# Redesigning an antibody Fv against a Corynebacterium helix-turn-helix protein

The target was a helix-turn-helix domain-containing protein from Corynebacterium, or possibly one domain of it: MPESPRSPRALYPAWPHDEHVINPAHEVVQRFARAVERLALRTSTSDVARACNLPVATVSSVVRGAAWPSTLTLAKLEHGTGHHLWRVREKKHRIPPQ

The starting binder was an antibody Fv: VH: EVQLVQSGAEVKKPGESLKISCKGSGYTFTSFFIGWVRQMPGKGLEWMGIIDPEDSDSRYSPSFQGQVTISADKSISTAYLQWSSLKASDTAMYYCARLSTGLEGMKFWGQGTLVTVSS VL: DIVMTQSPDSLAVSLGERATINCKSSQSFDKSFPETNPLAWYQQKPGQPPKLLIYWTSTRASGVPDRFSGSGSGTDFTLTISSLQAEDVAVYYCQQSQFSPPTFGQGTKVEIK

Backbone model:
Amino acid sequence: MPESPRSPRALYPAWPHDEHVINPAHEVVQRFARAVERLALRTSTSDVARACNLPVATVSSVVRGAAWPSTLTLAKLEHGTGHHLWRVREKKHRIPPQ
Amino acid sequence: EVQLVQSGAEVKKPGESLKISCKGSGYTFTSFFIGWVRQMPGKGLEWMGIIDPEDSDSRYSPSFQGQVTISADKSISTAYLQWSSLKASDTAMYYCARLSTGLEGMKFWGQGTLVTVSS
Amino acid sequence: DIVMTQSPDSLAVSLGERATINCKSSQSFDKSFPETNPLAWYQQKPGQPPKLLIYWTSTRASGVPDRFSGSGSGTDFTLTISSLQAEDVAVYYCQQSQFSPPTFGQGTKVEIK
């Protein structure tokens, strides 16, 4: 997939291990990407993709941060792996004042 | 700076045990997997296995499963590779490497530990 | 295990000329989005650990000169050194990490002709 100018990797050079992710929505997606990364390292991106009925390129794109993942992709990843990967904190940070 | 410093060269006899080390510094040790790579004299690189230092979960290439043990002590930022009974065929250079973001390859490598097993 | 087969086993190239190293996998990788394939290239000089050159098929690692480039998809991948320099004499390895376990090619020795 072509990289979007506003992709996670474009915004955060160390994605999914960037220490400067202050946007609360971006931080949740980074935690998701790290969880997918760990699953892929323990098995393989091919195994994760097969388990989730997703293209391998889509799984790799989530970890690389090539694009913001769709909600359908996130749902397939959670369902196929049996892991609770998406977590919404009870108190999210407000949009910070500028 | 990210550094992986391995323990020194070893000369051993067949049947002896050995544990070599890989100490990480300059980064959060528990955030990245450590992998081990064997290189037999004059031969190519062989992926042996990895460990998640956070929970000590390790995974091995089928060729090395049951042949070595990979472990870590996160309190001292150190990963280990060990044999309970060395063979002459274990003579090789052993590298540890930190997996970058896992799928981006191995950017940071230790200097290597030469293990020589002979009578 | 996925076998990565490099060709040639050794290669002699004149200074300033192009060196081309091929890596063929026993399993097909994605063809539509080749930059998402976790295929890496390493350089190893005598007495040194390997050095990462290329990852994600075509992305140069930080500090790697522009003369190194990677390409490919499906089963066929290529490392190209556009203008060989004396310091490029080394053994080069490809590595896949899409399939478990990750595997290296057997290596290609590059020398000055």
């Amino acid at each position: 997939m072509p990289e979007s100018p506003r992709s996670p990797r474009a915004l955060y050079p160390a994605w999914p291990h960037d220490e400067h992710v202050i946007n609360p929505a971006h931080e949740v997606v980074q935690r998701f990407a790290r969880a997918v990364e760990r699953l892929a390292l323990r098995t393989s991106t091919s195994d994760v993709a097969r388990a989730c009925n997703l293209p391998v390129a889509t799984v790799s794109s989530v970890v690389r941060g090539a694009a913001w993942p769709s909600t359908l992709t996130l749902a397939k990843l959670e369902h196929g792996t049996g892991h609770h990967l998406w977590r919404v904190r009870e108190k999210k940070h407000r949009i910070p004042p500028q | 700076e990210v550094q992986l410093v391995q323990s020194g060269a070893e000369v051993k006899k067949p049947g002896e045990s050995l544990k070599i080390s890989c100490k990480g510094s300059g980064y959060t040790f528990t955030s990245f997997f450590i992998g081990w790579v064997r290189q037999m004299p004059g031969k190519g690189l062989e992926w042996m296995g990895i460990i998640d230092p956070e929970d000590s979960d390790s995974r091995y290439s089928p060729s090395f499963q049951g042949q070595v043990t990979i472990s870590a002590d996160k309190s001292i930022s150190t990963a280990y590779l060990q044999w309970s009974s060395l063979k002459a065929s274990d003579t090789a250079m052993y590298y540890c490497a930190r997996l970058s973001t896992g799928l981006e390859g191995m950017k940071f490598w230790g200097q290597g530990t030469l293990v020589t097993v002979s009578s | 295990d996925i076998v990565m087969t490099q060709s040639p086993d050794s290669l002699a190239v004149s200074l300033g000329e192009r060196a081309t190293i091929n890596c063929k996998s026993s399993q097909s990788f994605d063809k539509s989005f080749p930059e998402t394939n976790p295929l890496a290239w390493y350089q190893q000089k005598p007495g040194q650990p390997p050095k990462l050159l290329i990852y994600w098929t075509s992305t140069r690692a930080s500090g790697v000169p522009d003369r190194f480039s990677g390409s490919g998809s499906g089963t066929d991948f290529t490392l190209t050194i556009s203008s060989l320099q004396a310091e490029d004499v080394a053994v080069y390895y490809c590595q896949q990490s899409q399939f478990s376990p990750p595997t290296f090619g057997q290596g290609t020795k590059v020398e000055i002709k």

Binder residues are marked HC (heavy chain) or LC (light chain), and unmarked residues belong to the target. Numbering is sequential along each chain. All structures and binding outcomes were computed, not measured.

The modelled site was mostly helical. The heavy chain met the target's Glu37, Arg38, Leu41 and Arg42, along with a loop around His17. The light chain lay against Thr45, Ser46 and the stretch from Val56 to Arg64. Each trial altered the working design, meaning the best so far, and was compared with it.

## Trial 1: serine in place of HC Thr101, asparagine in place of LC Ser32

HC Thr101, in CDR-H3, only brushed Glu37 and the loop from Ala14 to His17. LC Ser32, in CDR-L1, had no lasting contact. The pair was predicted to bind better and was kept.

HC Ser101 hydrogen-bonded to the backbone of Ala14 and Trp15, and HC Glu104 gained a salt bridge with Arg9, while LC Asn32 stayed unengaged. Shedding a methyl group may have let the hydroxyl approach the loop, although neither substitution was tested alone.

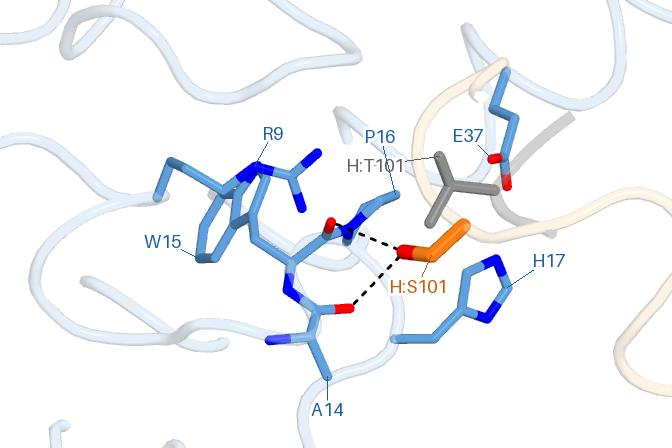
Serine (orange) in place of HC Thr101 (gray), with target residues in blue, including Arg9, Ala14, Trp15 and His17. Dashes in these pictures mark polar contacts in a single prediction; the text counts only contacts that most of the models share.

## Trial 2: glycine in place of HC Asp55

HC Asp55, in CDR-H2, formed a salt bridge with Arg42. With glycine, the modelled interaction got weaker, so aspartate stayed.

Glycine made no lasting contact. New contacts elsewhere, including HC Arg59 against Thr43, apparently could not make up for the lost charge pair.

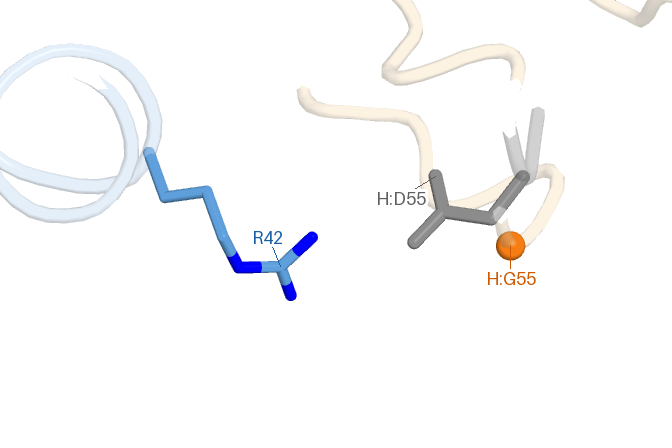
Glycine in place of HC Asp55, with target Arg42.

## Trial 3: alanine in place of HC Leu103, asparagine in place of LC Phe33

HC Leu103, in CDR-H3, rested against Glu37, Leu41 and Val63, and LC Phe33, in CDR-L1, against Met1 and Pro2. The calculation disfavored the pair, which was dropped.

Alanine lost the leucine's contacts, asparagine only grazed Met1 and Ala57, and the salt bridge to Arg9 disappeared. Reduced hydrophobic packing was a likely cause, and either substitution could have contributed.

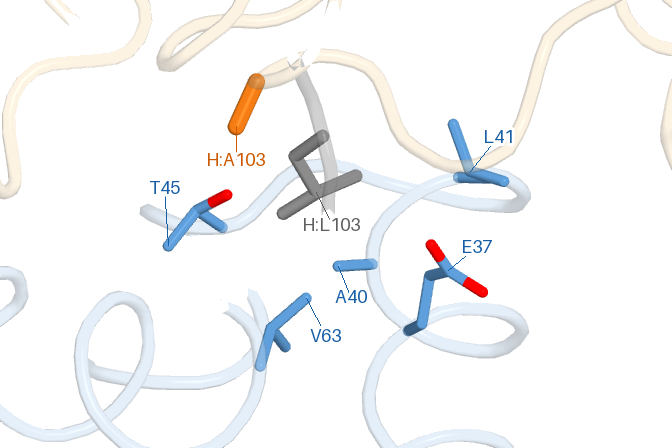
Alanine in place of HC Leu103, with target Glu37, Leu41 and Val63.

## Trial 4: serine in place of LC Thr36

LC Thr36, in CDR-L1, touched Ala57 and hydrogen-bonded through its backbone to Ser60. Serine came out ahead in the prediction and joined the working design.

Those contacts persisted, and HC Leu99 settled against Leu41. The threonine's methyl group seemed dispensable, but the local contacts did not explain the gain.

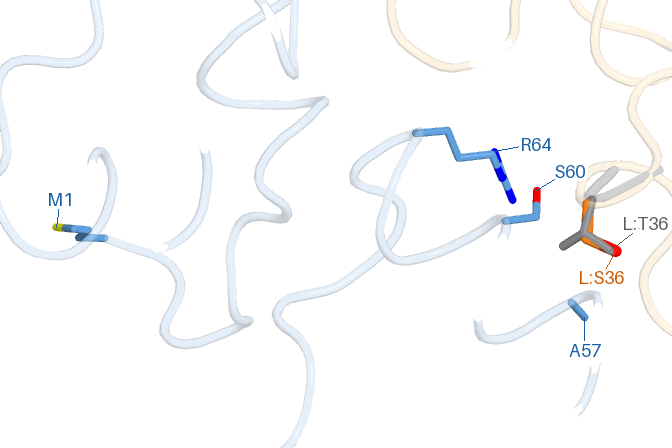
Serine in place of LC Thr36, with target Ala57, Ser60 and Arg64.

## Trial 5: valine in place of HC Asp55

HC Asp55 still paired with Arg42. Valine was predicted to bind much worse and was rejected.

It did not engage the target, and HC Asp52 also lost its salt bridge to Arg42, though LC Gln98 gained a backbone hydrogen bond with Thr45. A branched, nonpolar side chain may have disturbed the acidic cluster around Arg42 as well as removing a charge.

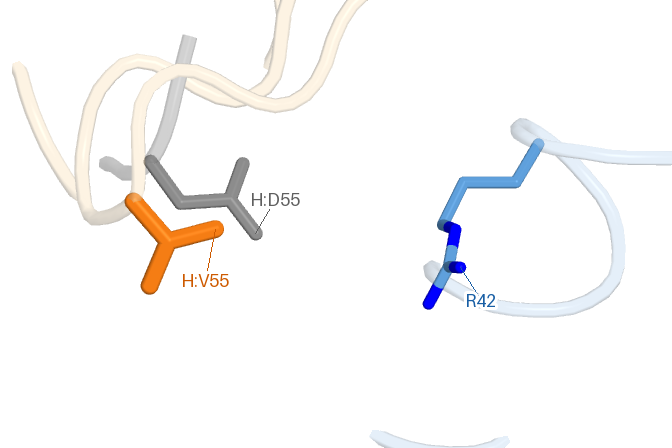
Valine in place of HC Asp55, with target Arg42.

## Trial 6: glutamate in place of HC Asp52, leucine in place of LC Gln98

HC Asp52, in CDR-H2, formed salt bridges with Arg38 and Arg42. LC Gln98, in CDR-L3, touched Val56 and hydrogen-bonded through its backbone to Ser44, Thr45 and Ser46. This variant came out behind in the prediction and was set aside.

Glutamate kept the salt bridges, while leucine traded the Thr45 hydrogen bond for packing against Thr45 and Ser46. HC Thr30 lost a hydrogen bond to Arg38, and HC Ser101 its packing against His17. Either substitution may have nudged the surrounding loops.

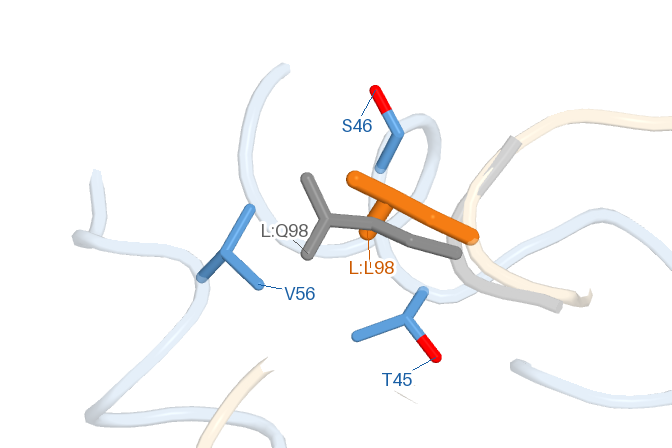
Leucine in place of LC Gln98, with target Thr45, Ser46 and Val56.

## Trial 7: serine in place of HC Asp52, asparagine in place of HC Asp55

Both aspartates paired with Arg42, and HC Asp52 also with Arg38. The substitutions were predicted to destabilize the complex severely, and neither was kept.

The binder could not be placed reliably, so its new contacts were unknown. Neutral polar groups plausibly made poor replacements for carboxylates beside these arginines.

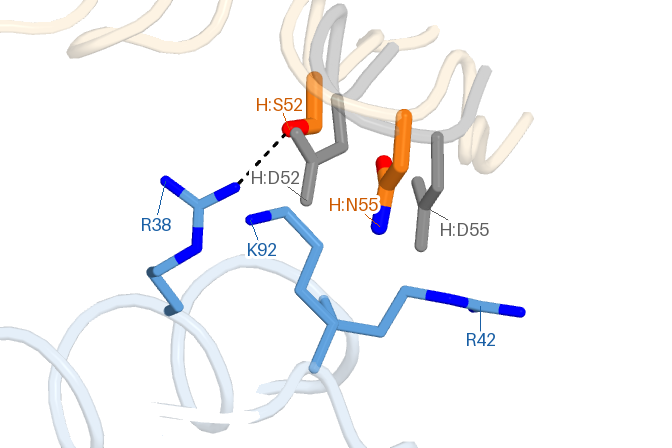
Serine in place of HC Asp52 and asparagine in place of HC Asp55, with target Arg38, Arg42 and Lys92.

## Trial 8: histidine in place of LC Phe33, asparagine in place of LC Pro38

By now LC Phe33 had no consistent contact, and LC Pro38, also in CDR-L1, only skimmed Thr45. The modelled interaction got stronger, and both substitutions were carried forward.

Histidine lay against Ala57, and asparagine hydrogen-bonded to Thr45. An amide offers polar groups that proline's ring lacks, which probably suited the threonine, but the credit could not be divided.

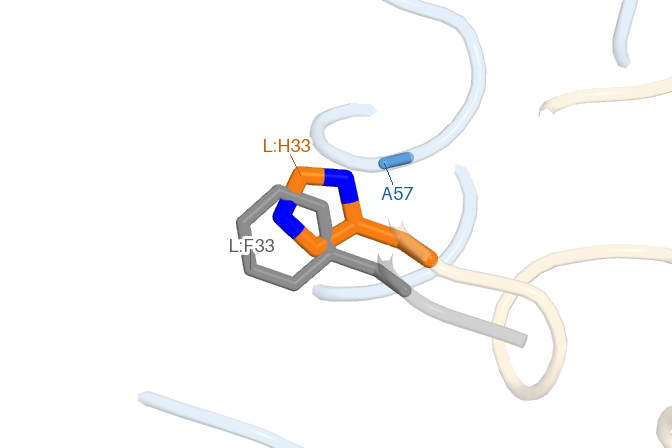
Histidine in place of LC Phe33, with target Ala57.

## Trial 9: serine in place of HC Phe32, tyrosine in place of HC Phe33

In CDR-H1, HC Phe32 leaned on His17, while HC Phe33 covered Arg38, Leu41 and Arg42. The pair was strongly disfavored by the calculation and discarded.

Serine lost His17, and tyrosine retained only Leu41. HC Asp57 stopped packing against Arg42, and HC Ser101 lost its hydrogen bond to Ala14. The missing ring, a poorly accommodated tyrosine hydroxyl, or both could have been responsible.

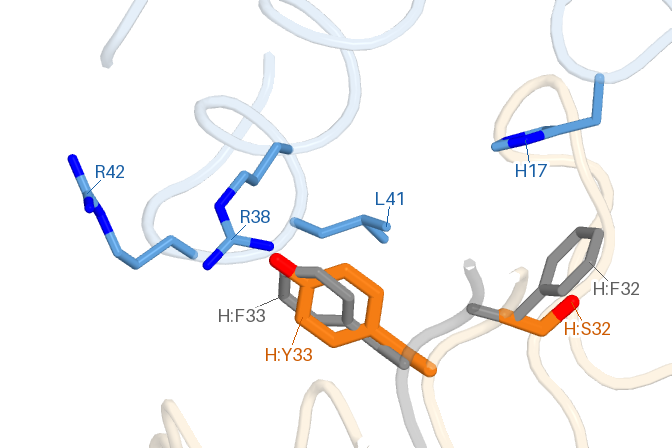
Serine in place of HC Phe32 and tyrosine in place of HC Phe33, with target His17, Arg38, Leu41 and Arg42.

## Trial 10: valine in place of HC Phe33, threonine in place of HC Ile50

HC Phe33 spanned Arg38, Leu41 and Arg42, and HC Ile50, in CDR-H2, also touched Leu41. The variant was predicted to bind worse, leaving the working design unchanged.

Valine reached only Leu41, threonine made no lasting contact, and the Ala14 hydrogen bond was again lost. The smaller side chains probably covered this helix less fully.

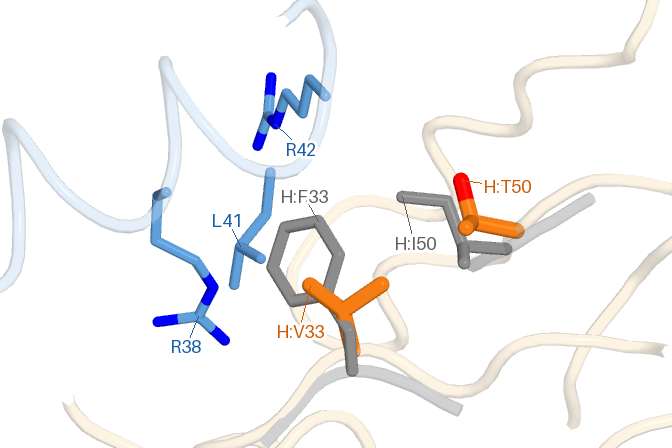
Valine in place of HC Phe33 and threonine in place of HC Ile50, with target Arg38, Leu41 and Arg42.

## Trial 11: glycine in place of HC Ser100

HC Ser100, in CDR-H3, made only glancing contact with Glu37. Glycine was predicted to stabilize the complex and was adopted.

It remained marginal to Glu37, and HC Ile50 loosened from Leu41, so the contacts offered no explanation. Glycine's small size or backbone freedom may have eased the loop's conformation.

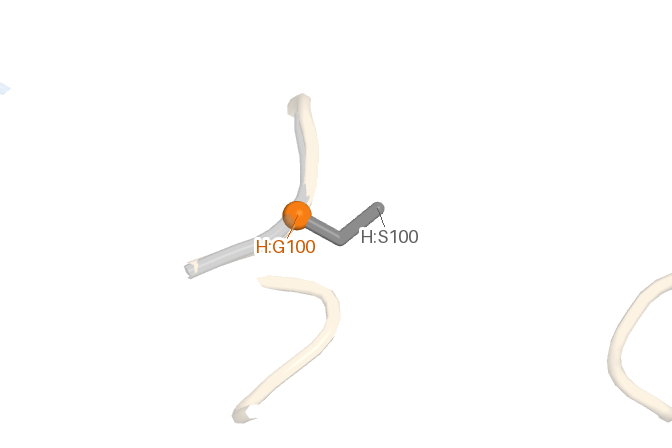
Glycine in place of HC Ser100, with no target residue near enough to show.

## Trial 12: aspartate in place of HC Gly100

The new glycine scarcely reached Glu37. Aspartate came out far behind in the prediction, so glycine remained.

Aspartate also just grazed Glu37, and HC Arg59 moved close to the similarly charged Arg42. Added bulk in the loop, or a negative charge near Glu37, may have been costly.

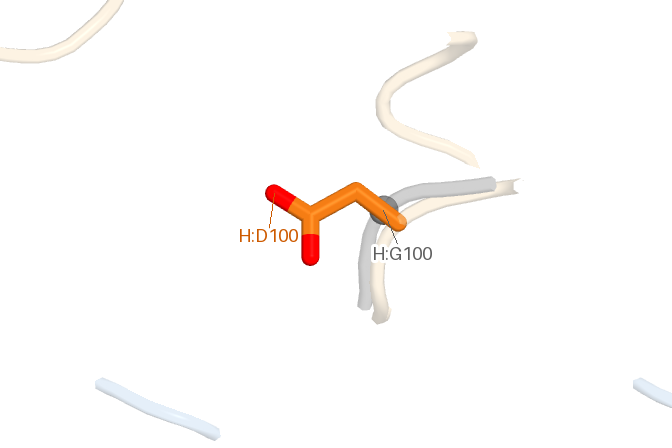
Aspartate in place of HC Gly100, with no target residue near enough to show.

## Trial 13: valine in place of HC Ile50, phenylalanine in place of LC Asp30

HC Ile50 now touched Leu41 only lightly, and LC Asp30, in CDR-L1, brushed Ala57. The modelled interaction became much weaker, and the pair was dropped.

Valine stayed at the fringe of Leu41. Phenylalanine packed against Ala57 while LC His33 lost that contact, suggesting that the new ring displaced it. The valine's share of the loss was unknown.

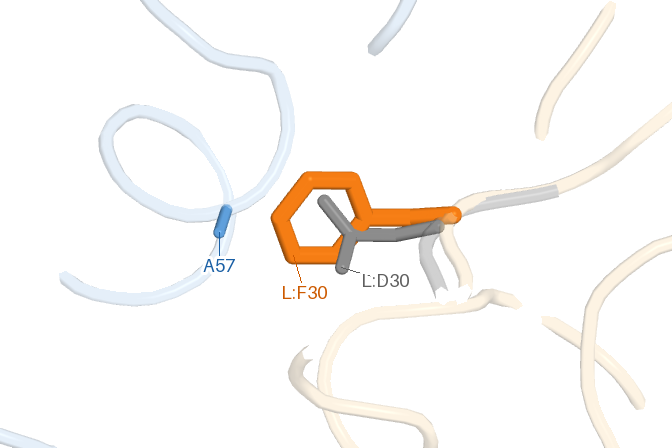
Phenylalanine in place of LC Asp30, with target Ala57.

## Trial 14: methionine in place of HC Leu103

HC Leu103 sat against Leu41 and Val63. Predicted binding was about the same with methionine, and leucine was retained.

Methionine preserved those contacts, reached Ala40 and hydrogen-bonded through its backbone to Glu37. Either hydrophobic side chain seemed to suit this patch, and the extra contacts brought no clear advantage.

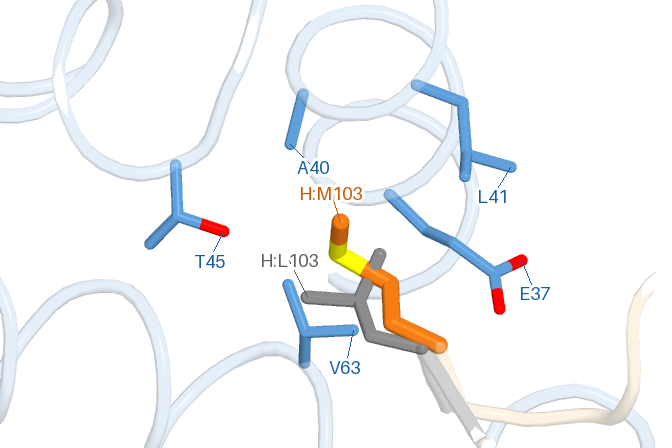
Methionine in place of HC Leu103, with target Glu37, Ala40, Leu41 and Val63.

## Trial 15: glutamate in place of HC Asp57

HC Asp57, in CDR-H2, packed against Arg42 and formed a salt bridge with it. Glutamate came out roughly level in the prediction and was not adopted.

It kept the packing without the salt bridge. HC Arg59 gained hydrogen bonds to the backbone of Leu41 and Thr43, which may have compensated.

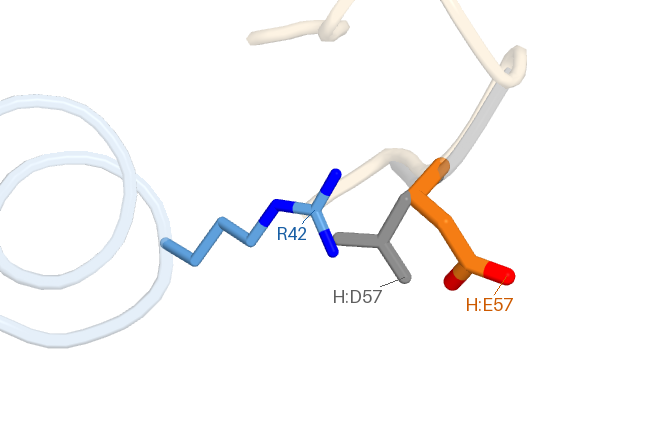
Glutamate in place of HC Asp57, with target Arg42.

## The final design and what the target wants

The best design overall came from trial 11: VH: EVQLVQSGAEVKKPGESLKISCKGSGYTFTSFFIGWVRQMPGKGLEWMGIIDPEDSDSRYSPSFQGQVTISADKSISTAYLQWSSLKASDTAMYYCARLGSGLEGMKFWGQGTLVTVSS VL: DIVMTQSPDSLAVSLGERATINCKSSQSFDKNHPESNNLAWYQQKPGQPPKLLIYWTSTRASGVPDRFSGSGSGTDFTLTISSLQAEDVAVYYCQQSQFSPPTFGQGTKVEIK

It carried HC Gly100 and Ser101 with LC Asn32, His33, Ser36 and Asn38. It was predicted to bind far better than the start, with a confidently modelled interface.

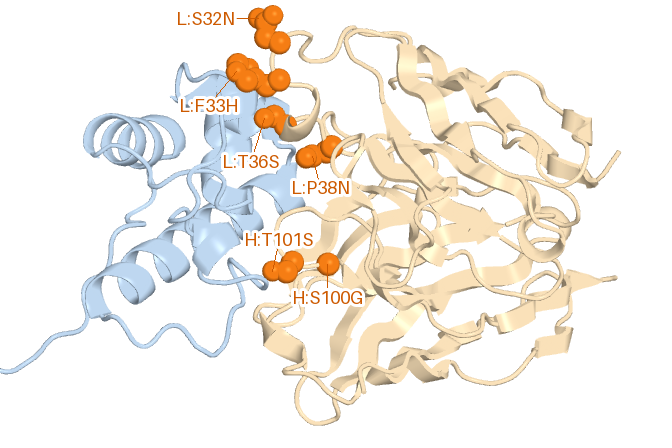
The final complex, with the target pale blue, the binder pale orange and the substituted side chains as orange spheres.

The predictions favored an acidic CDR-H2 facing Arg38 and Arg42, with aspartates at HC 52 and 55 and either acid at HC 57. They favored keeping HC Phe32 against His17, HC Phe33 across the arginines and Leu41, and leucine or methionine at HC 103 against Leu41 and Val63. Small residues suited the neighboring part of CDR-H3: glycine at HC 100 and, tested only in a pair, serine at HC 101 bonding to the target's loop backbone.

On the light chain, the calculation preferred LC Ser36 beside Ala57 and Ser60, and LC His33 and Asn38 together against Ala57 and Thr45, while the backbone of LC Gln98 held Ser44 and Ser46. It argued against neutralizing HC Asp55 or placing aspartate at HC 100 and, on paired evidence only, against shrinking the heavy chain's hydrophobic side chains or adding a bulky ring at LC 30.